Interviewer: The target is the Rus Holliday junction resolvase: MISISVPLPAKELSPNARVHWRVKARATKSARENAFAAAIVHGKPMWKAASVLCVFTFKDKRSRDRDNLLSSLKAVFDGLADAGVVANDSALTYKPVEITAPDKANPRVVIYIEETK

The starting binder is a nanobody, numbered sequentially along its chain: QVQLQESGGGSVQAGGSLTLSCAASGYTFRIIAMGWFRQAPGKENEGVAAIMISKAIPTYADSVKGRFTISRDNAKDTVYLRMNSLKPEDTAIYYCASFMRRGSPGVYERYWGQGTQVTVSS

Predicted starting complex, target first:
């Protein structure tokens, strides 16, 4: 099992965001590179099938739409493939998203990746 | 291509500290991450720590979490590995690595330094 920590997705990556394509492209590239950098210390297992659990920690306790949270992480999953955790993001199966108690000091997403048989 | 100059290796007693540095030169604008990998006698190469150059976001292997700290300078071309609470198991050759964009999204080239020996005696 591998775990990585990445920043909360930029607001531009929300499926509800209405931004110029260059702004979204920049945020997408940044998120993809962040995930790559977070994953490279774990080697290149190249798993053919894996499950992911995404655990969100926000600064506050406002209600969030869980489907929008997972969609905002597309670039992160591409970054896992770039790092060689999986061959491509189609190898991933997604567990229900979890949201923790707020942490104003350290908002983040922790992503747990586990090979499936 | 990119040149990586490592320094700071050496011998220390268990419980001691060392700081490694790695200075990058040449094509540094292409570097998205730098990190440290190590190879102990009889073991495979393993990742130790990496840092995203643009945002200084670190990540660590579980075996070094809480003991090692990776950081970068303001120019983003030198990274440091502060190693505290060293154990004999940390004895290895430590290699600096850089990860550089290769034109296509998601395609990165990995470059290595020459390595620096760290020896932790009991």
């Amino acid at each position: 099992m591998i775990s990585i920590s990445v920043p909360l997705p930029a607001k531009e990556l929300s499926p509800n965001a209405r931004v110029h394509w260059r702004v979204k492209a920049r945020a997408t590239k940044s998120a993809r590179e962040n995930a790559f950098a977070a994953a490279i210390v774990h080697g290149k297992p190249m798993w053919k099938a894996a499950s992911v659990l995404c655990v969100f920690t926000f600064k506050d306790k406002r209600s969030r739409d869980r489907d929008n949270l997972l969609s905002s992480l597309k670039a992160v999953f591409d970054g896992l493939a770039d790092a060689g955790v999986v061959a491509n993001d189609s190898a991933l199966t997604y567990k229900p998203v979890e949201i923790t108690a707020p942490d104003k000091a350290n908002p983040r997403v922790v992503i747990y990746i586990e090979e499936t048989k | 291509q990119v040149q990586l100059q490592e320094s700071g290796g050496g011998s220390v007693q268990a419980g001691g500290s060392l700081t490694l540095s790695c200075a990058a030169s040449g094509y540094t604008f292409r570097i998205i991450a730098m990190g440290w990998f190590r190879q102990a006698p009889g073991k495979e190469n393993e990742g130790v720590a990496a840092i995203m150059i643009s945002k200084a976001i670190p990540t660590y292997a579980d075996s070094v979490k809480g003991r090692f700290t990776i950081s970068r300078d303001n120019a983003k071309d030198t990274v440091y590995l502060r190693m505290n609470s060293l154990k004999p198991e940390d004895t290895a050759i430590y290699y600096c690595a850089s990860f550089m964009r290769r034109g296509s999204p998601g395609v990165y080239e990995r470059y290595w330094g020459q390595g620096t020996q760290v020896t932790v005696s009991s």

Where do they meet?

Designer: Mainly along a helical stretch of the target. The binder's CDR loops cover its hydrophobic Phe36, Ala37, Ile40 and Val41, with its charged Lys29, Glu33, Lys44 and Asp82 nearby. All structures and binding outcomes here are computed predictions, not measurements.

Interviewer: True or false: valine in place of the binder's Ile32, with phenylalanine in place of Ile57, weakens predicted binding.

Designer: False; it barely shifts. Val32 in CDR1 still touches the target's Glu33 and Phe36. Phe57 in CDR2 extends the contact with the target's Pro7 to Ser5 and Val6, without evident benefit in this pair. The starting design stays.

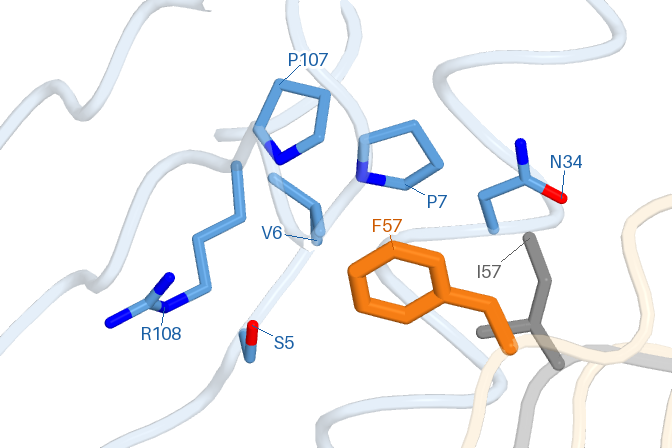
Phenylalanine in place of Ile57 near the target's Ser5, Val6 and Pro7, with the old side chain gray, the new orange and target residues blue. In every panel, a dashed line is a polar contact in that particular model; only those that persist from model to model count as bonds in the text.

Interviewer: With proline in place of both Ala50 and, in turn, methionine in place of Pro105, should the binder keep, gain or lose binding?

Designer: It likely loses a great deal. Ala50 in CDR2 rests against the target's Ile40, while Pro105 in CDR3 only grazes its Arg32. The variant has no reliable pose. Proline might distort the backbone at 50, but either substitution could be responsible.

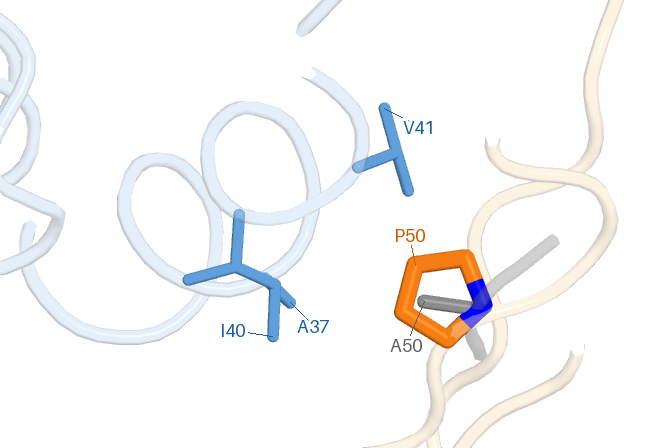
Proline in place of Ala50, with the target's Ala37, Ile40 and Val41.

Interviewer: Tell me whether aspartate in place of Ala50, with proline in place of Gly106, binds better or worse.

Designer: Far worse, in the prediction, again without a dependable pose. Aspartate could bury a charge against the target's Ile40. Gly106 hardly meets the target, but proline there might bend CDR3 unfavorably.

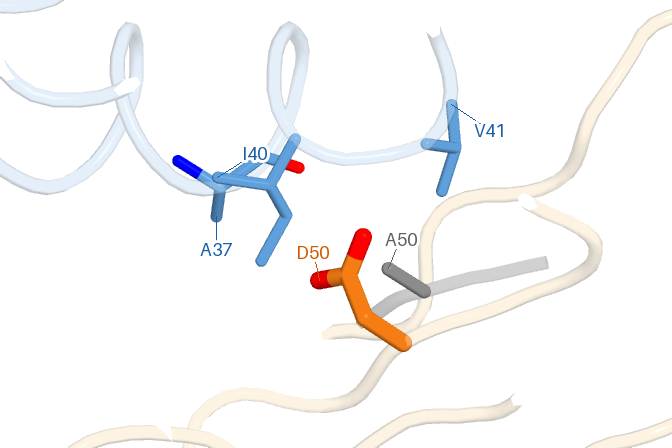
Aspartate in place of Ala50, beside the target's Ala37, Ile40 and Val41.

Interviewer: Is valine in place of Ile57, with tyrosine in place of Phe99, expected to increase affinity?

Designer: No; little change is expected. Tyr99 in CDR3 keeps a ring against the target's Phe36 and Ile40. Shorter Val57 leaves the target's Pro7 and just brushes Asn34, so the old contact seems dispensable here.

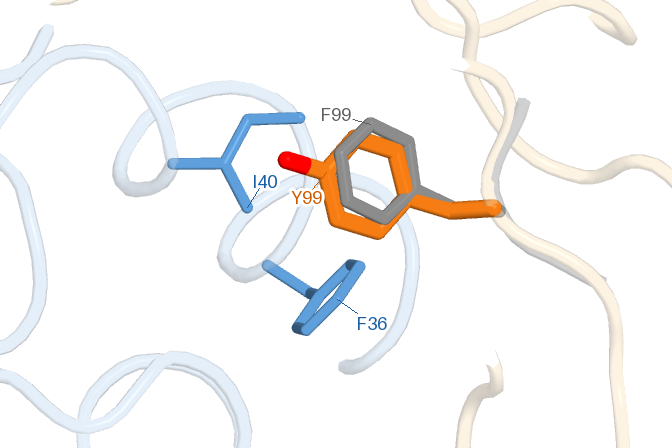
Tyrosine in place of Phe99, with the target's Phe36 and Ile40.

Interviewer: Is valine in place of Thr59, with tryptophan in place of Pro105, an upgrade or a downgrade?

Designer: A predicted downgrade. Valine lacks the hydroxyl, and the hydrogen bond from CDR2 to the backbone of the target's Ala38 disappears. Trp105 reaches the target's Glu33 and Asp82, but the pose shifts, and binder residues 32, 52 and 57 each lose a contact. Those losses may outweigh the gains.

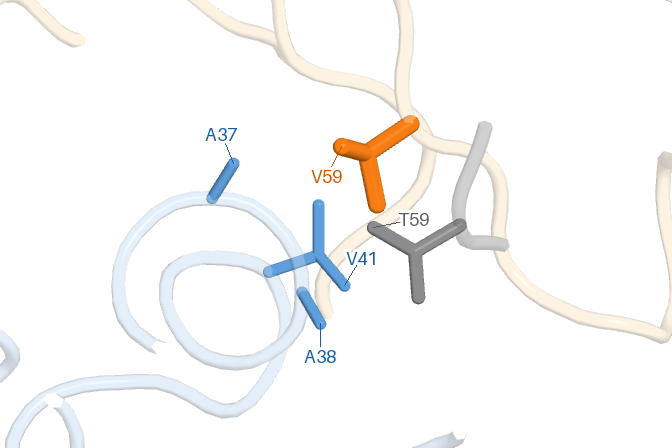
Valine in place of Thr59, with the target's Ala37, Ala38 and Val41.

Interviewer: True or false: aspartate in place of Ala33, with tryptophan in place of Tyr108, weakens predicted binding.

Designer: True, severely, and no trustworthy pose emerges. The binder's Ala33 touches the target's Ala37, probably a poor neighbor for a charge. Tyr108 in CDR3 lies against the target's Glu33, Phe36 and Asp82, where a larger ring might not fit.

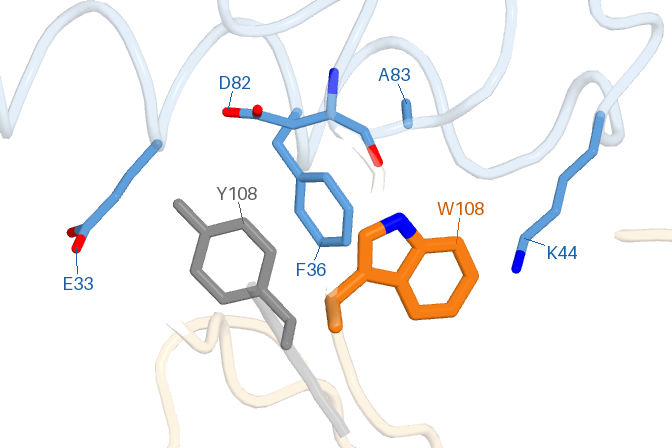
Tryptophan in place of Tyr108, laid onto the earlier design's pose, near the target's Glu33, Phe36 and Asp82.

Interviewer: Should asparagine in place of Met52, with threonine in place of Lys55, keep, gain or lose binding?

Designer: It likely gains, and becomes the best design so far. In CDR2, Met52 simply leans on the target's Asn34 and Ala37; Asn52 keeps Ala37 and hydrogen-bonds to Asn34, amide to amide. Thr55, like the lysine, only skims Asn34. The binder's Arg30 also gains a salt bridge to the target's Glu33. Better polar pairing may explain the gain, though neither substitution is isolated.

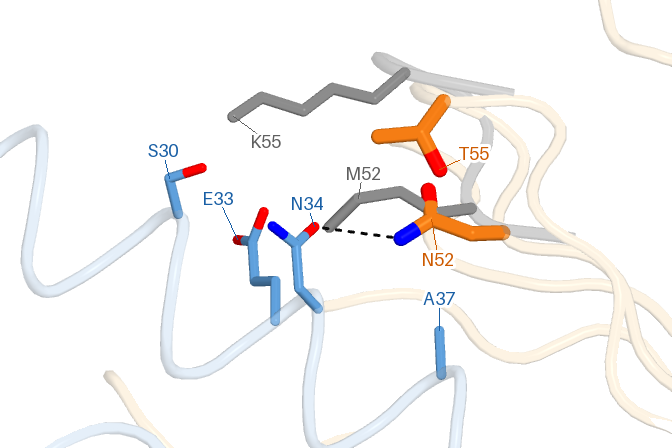
Asparagine in place of Met52 and threonine in place of Lys55, with the target's Ser30, Glu33, Asn34 and Ala37.

Interviewer: Tell me whether methionine in place of Thr59, with lysine in place of Tyr108, binds better or worse than that.

Designer: Neither; predicted binding is about equal. Met59 extends from the target's Val41 to Ala37 and Ala38. Lys108 keeps the target's Phe36 and forms a salt bridge with Asp82, but approaches its positive Arg32, which may cancel the benefit.

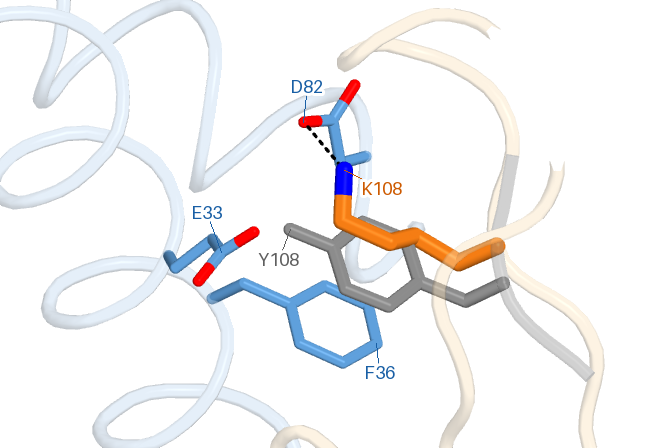
Lysine in place of Tyr108, with the target's Glu33, Phe36 and Asp82.

Interviewer: Is lysine in place of Arg101, with threonine in place of Tyr108, expected to increase affinity?

Designer: No; it should stay about level. In CDR3, Lys101 gives up arginine's salt bridge to the target's Glu33 and trades one positive neighbor, Lys29, for another, Arg32. Thr108 keeps the target's Phe36 but loses Asp82. The contacts don't explain why this costs so little.

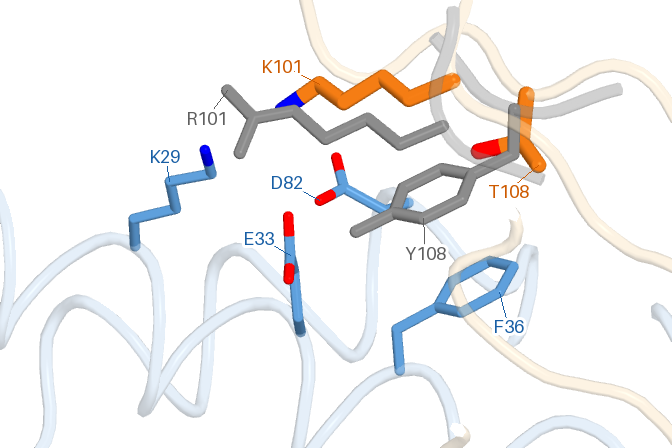
Lysine in place of Arg101 and threonine in place of Tyr108, with the target's Lys29, Glu33, Phe36 and Asp82.

Interviewer: Is leucine in place of Phe99, with alanine in place of Gly106, an upgrade or a downgrade?

Designer: A sideways move, by prediction. Leu99 still covers the target's Phe36 and Ile40, suggesting that hydrophobic bulk serves without a ring. Ala106 loses glycine's faint touch on the target's Arg32 and Asp82.

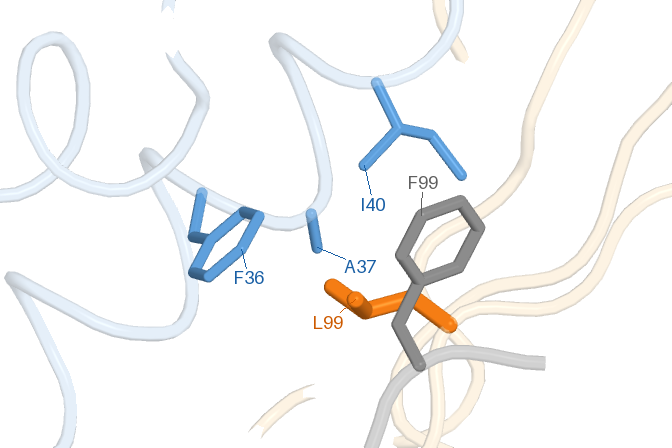
Leucine in place of Phe99, with the target's Phe36, Ala37 and Ile40.

Interviewer: True or false: valine in place of Ala33, with aspartate in place of Arg110, weakens predicted binding.

Designer: False; it hardly moves. Val33 adds the target's Phe36 to its Ala37 contact. Asp110 in CDR3 drops out of contact, ending likely repulsion from the target's Lys44 but also a hydrogen bond to its Ala83 backbone. These may balance. The Asn52 and Thr55 design remains the best so far.

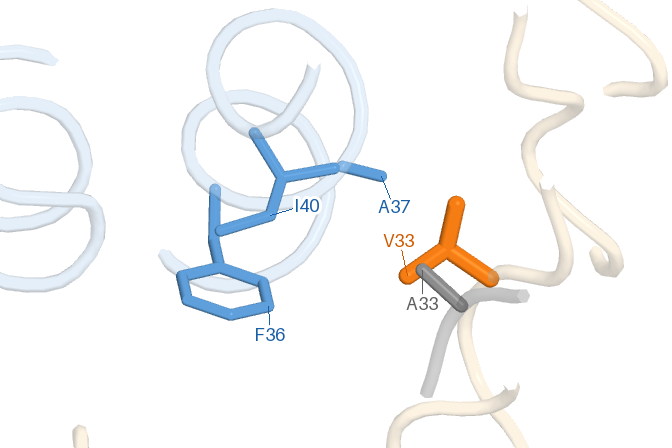
Valine in place of Ala33, with the target's Phe36, Ala37 and Ile40.

Interviewer: Take lysine in place of Arg30, tryptophan in place of Ala33, and leucine in place of both Asn52 and Tyr108. Does it keep, gain or lose binding?

Designer: It likely loses heavily, with no credible pose. Tryptophan may be too large against the target's Ala37, and leucine cannot make Asn52's hydrogen bond to the target's Asn34. The binder's contacts through 30 and 108 may suffer too, so blame stays unassigned.

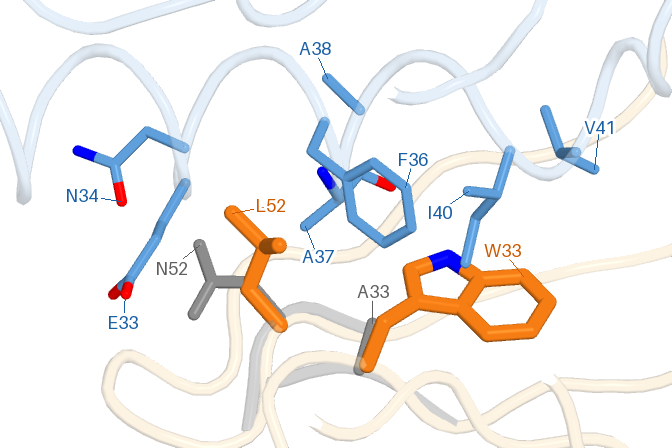
Leucine in place of Asn52 and tryptophan in place of Ala33, laid onto the earlier design's pose, near the target's Asn34, Phe36 and Ala37.

Interviewer: Tell me whether arginine in place of Ser54, with phenylalanine in place of Ile57, binds better or worse.

Designer: Better, as modelled, making this the best design so far. Neither old CDR2 residue holds a steady contact in the preceding design. Arg54 hydrogen-bonds to the target's Ser30 and takes over the salt bridge to Glu33 from the binder's Arg30, despite the target's Lys29 nearby. Phe57 spreads over the target's Ser5, Val6, Pro7 and Asn34. The pose shifts, and since Phe57 earlier brings no gain alongside Val32, its value may depend on context.

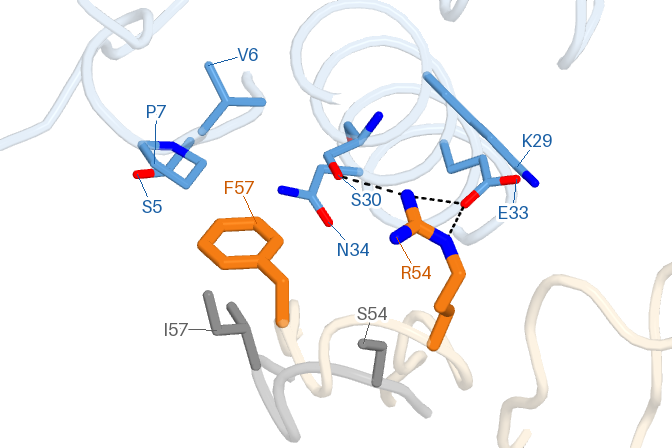
Phenylalanine in place of Ile57 and arginine in place of Ser54, with the target's Val6, Pro7, Ser30, Glu33 and Asn34.

Interviewer: Is affinity expected to increase with valine in place of both Ile32 and Ala33, leucine in place of Ile53 and proline in place of Val107?

Designer: Yes, an increase is expected, and all four carry forward. The valines keep their predecessors' contacts with the target's Glu33, Phe36 and Ala37, while Leu53 and Pro107 make no steady contact. Elsewhere, the binder's Asn52 gains a hydrogen bond to the target's Glu33, and Tyr108 regains the target's Asp82. The benefit may be indirect, through loop shape.

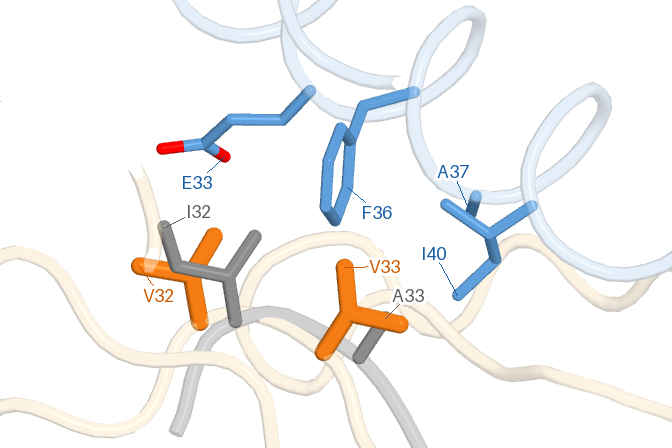
Valine in place of Ala33 and Ile32, with the target's Glu33, Phe36, Ala37 and Ile40.

Interviewer: Is glutamine in place of Ala50, with threonine in place of Phe57, an upgrade or a downgrade?

Designer: A large predicted downgrade. Gln50 adds contacts beyond the target's Ile40, including a hydrogen bond to its Ala37 backbone. But Thr57 loses the ring's hold on the target's Val6, Pro7 and Asn34, and the binder's Asn52 loses its bond to Glu33. More contacts at one position don't guarantee a better interface.

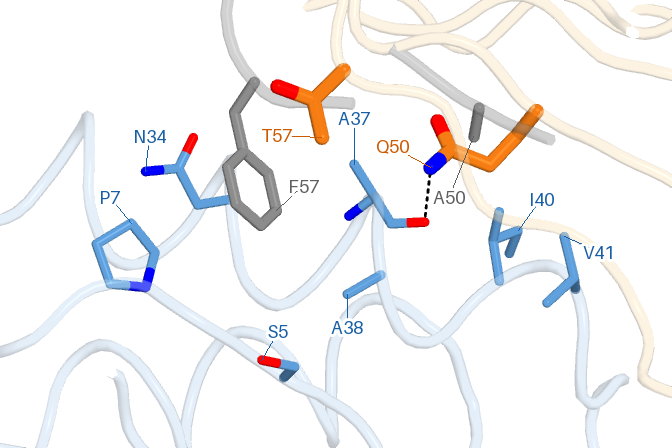
Glutamine in place of Ala50 and threonine in place of Phe57, with the target's Pro7, Asn34, Ala37 and Ile40.

Interviewer: True or false: serine in place of Phe57, with isoleucine in place of Phe99, weakens predicted binding.

Designer: True, greatly. Ile99 keeps the target's Phe36 and Ile40, but Ser57 no longer reaches the target, and the binder's Asn52 again loses its bond to Glu33. Both variants removing Phe57 fall sharply, suggesting that this pose relies on the ring, though neither isolates it.

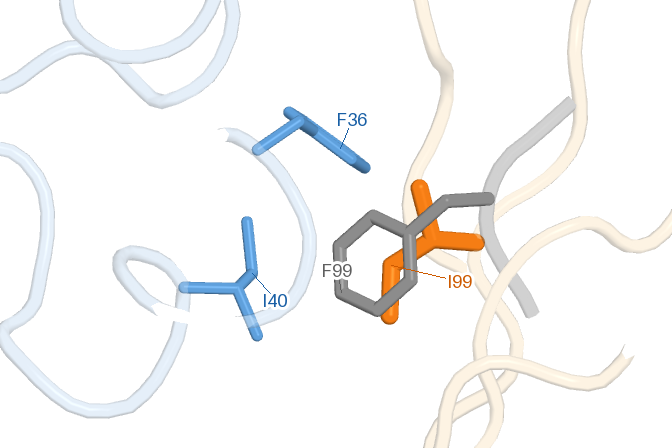
Isoleucine in place of Phe99, with the target's Phe36 and Ile40.

Interviewer: Take tryptophan in place of Ala50, aspartate in place of Asn52, and leucine in place of both Arg101 and Tyr108. Does it keep, gain or lose binding?

Designer: It likely loses a lot, and the pose is uncertain. Trp50 may crowd the target's Ile40, and Asp52 would bring a negative charge to its Glu33. Leu101 cannot keep the salt bridge Arg101 now makes with the target's Asp82, which Tyr108 also touches. Any of these could contribute.

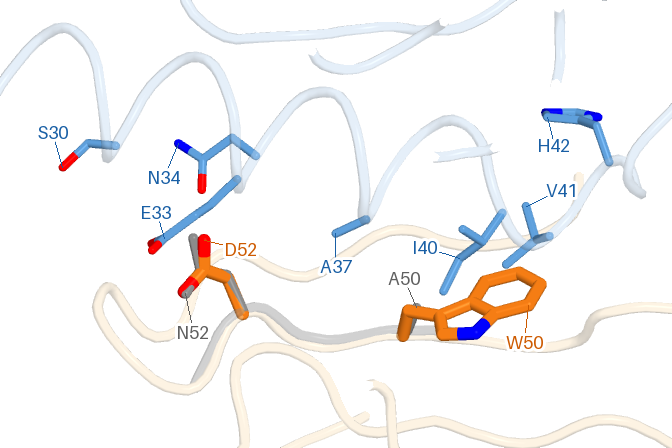
Tryptophan in place of Ala50 and aspartate in place of Asn52, laid onto the earlier design's pose, near the target's Glu33, Asn34 and Ile40.

Interviewer: Tell me whether arginine in place of Val33, with histidine in place of Arg101, binds better or worse.

Designer: Far worse, by prediction, with no convincing pose. Arg33 would push a long, charged side chain toward the target's Phe36 and Ala37. Histidine, shorter and mostly neutral, probably cannot hold the salt bridge to its Asp82.

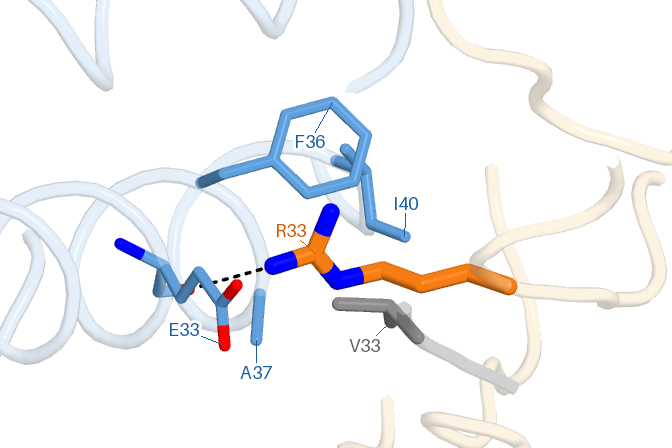
Arginine in place of Val33, with the target's Glu33, Phe36, Ala37 and Ile40.

Interviewer: Which design is best overall?

Designer: The one carrying Val32, Val33, Asn52, Leu53, Arg54, Thr55, Phe57 and Pro107. It is predicted to bind far better than the start, with a confidently modelled interface: QVQLQESGGGSVQAGGSLTLSCAASGYTFRIVVMGWFRQAPGKENEGVAAINLRTAFPTYADSVKGRFTISRDNAKDTVYLRMNSLKPEDTAIYYCASFMRRGSPGPYERYWGQGTQVTVSS

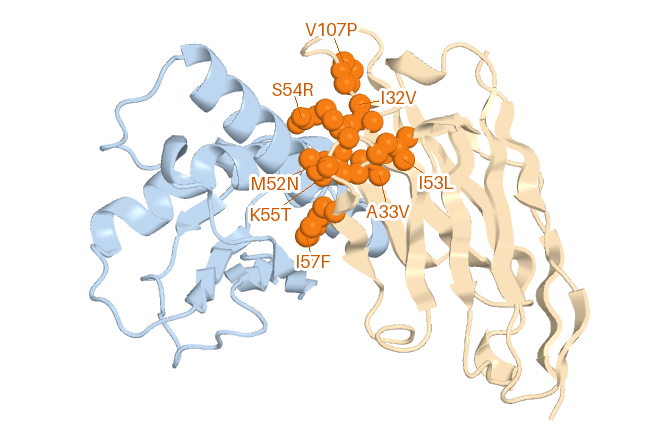
The final complex, target pale blue and binder pale orange, with side chains that differ from the start as orange spheres.

Interviewer: What does this target want from a binder?

Designer: The predictions favor a hydrophobic center over the target's Phe36, Ala37 and Ile40: alanine or valine at binder position 33, alanine at 50, and phenylalanine, tyrosine or leucine at 99. Beside it, they favor polar partners for the target's Ser30, Glu33 and Asn34, supplied by Asn52, Arg54 and Thr55, and a ring at 57 over the target's Val6 and Pro7. The binder's Arg101 and Tyr108 meet the target's Asp82, although both positions tolerate some change in an earlier design.

They argue against charge or bulk at 33, replacing Ala50, and shrinking Phe57 once Arg54 is present. Every variant combines substitutions, so these preferences remain inferences.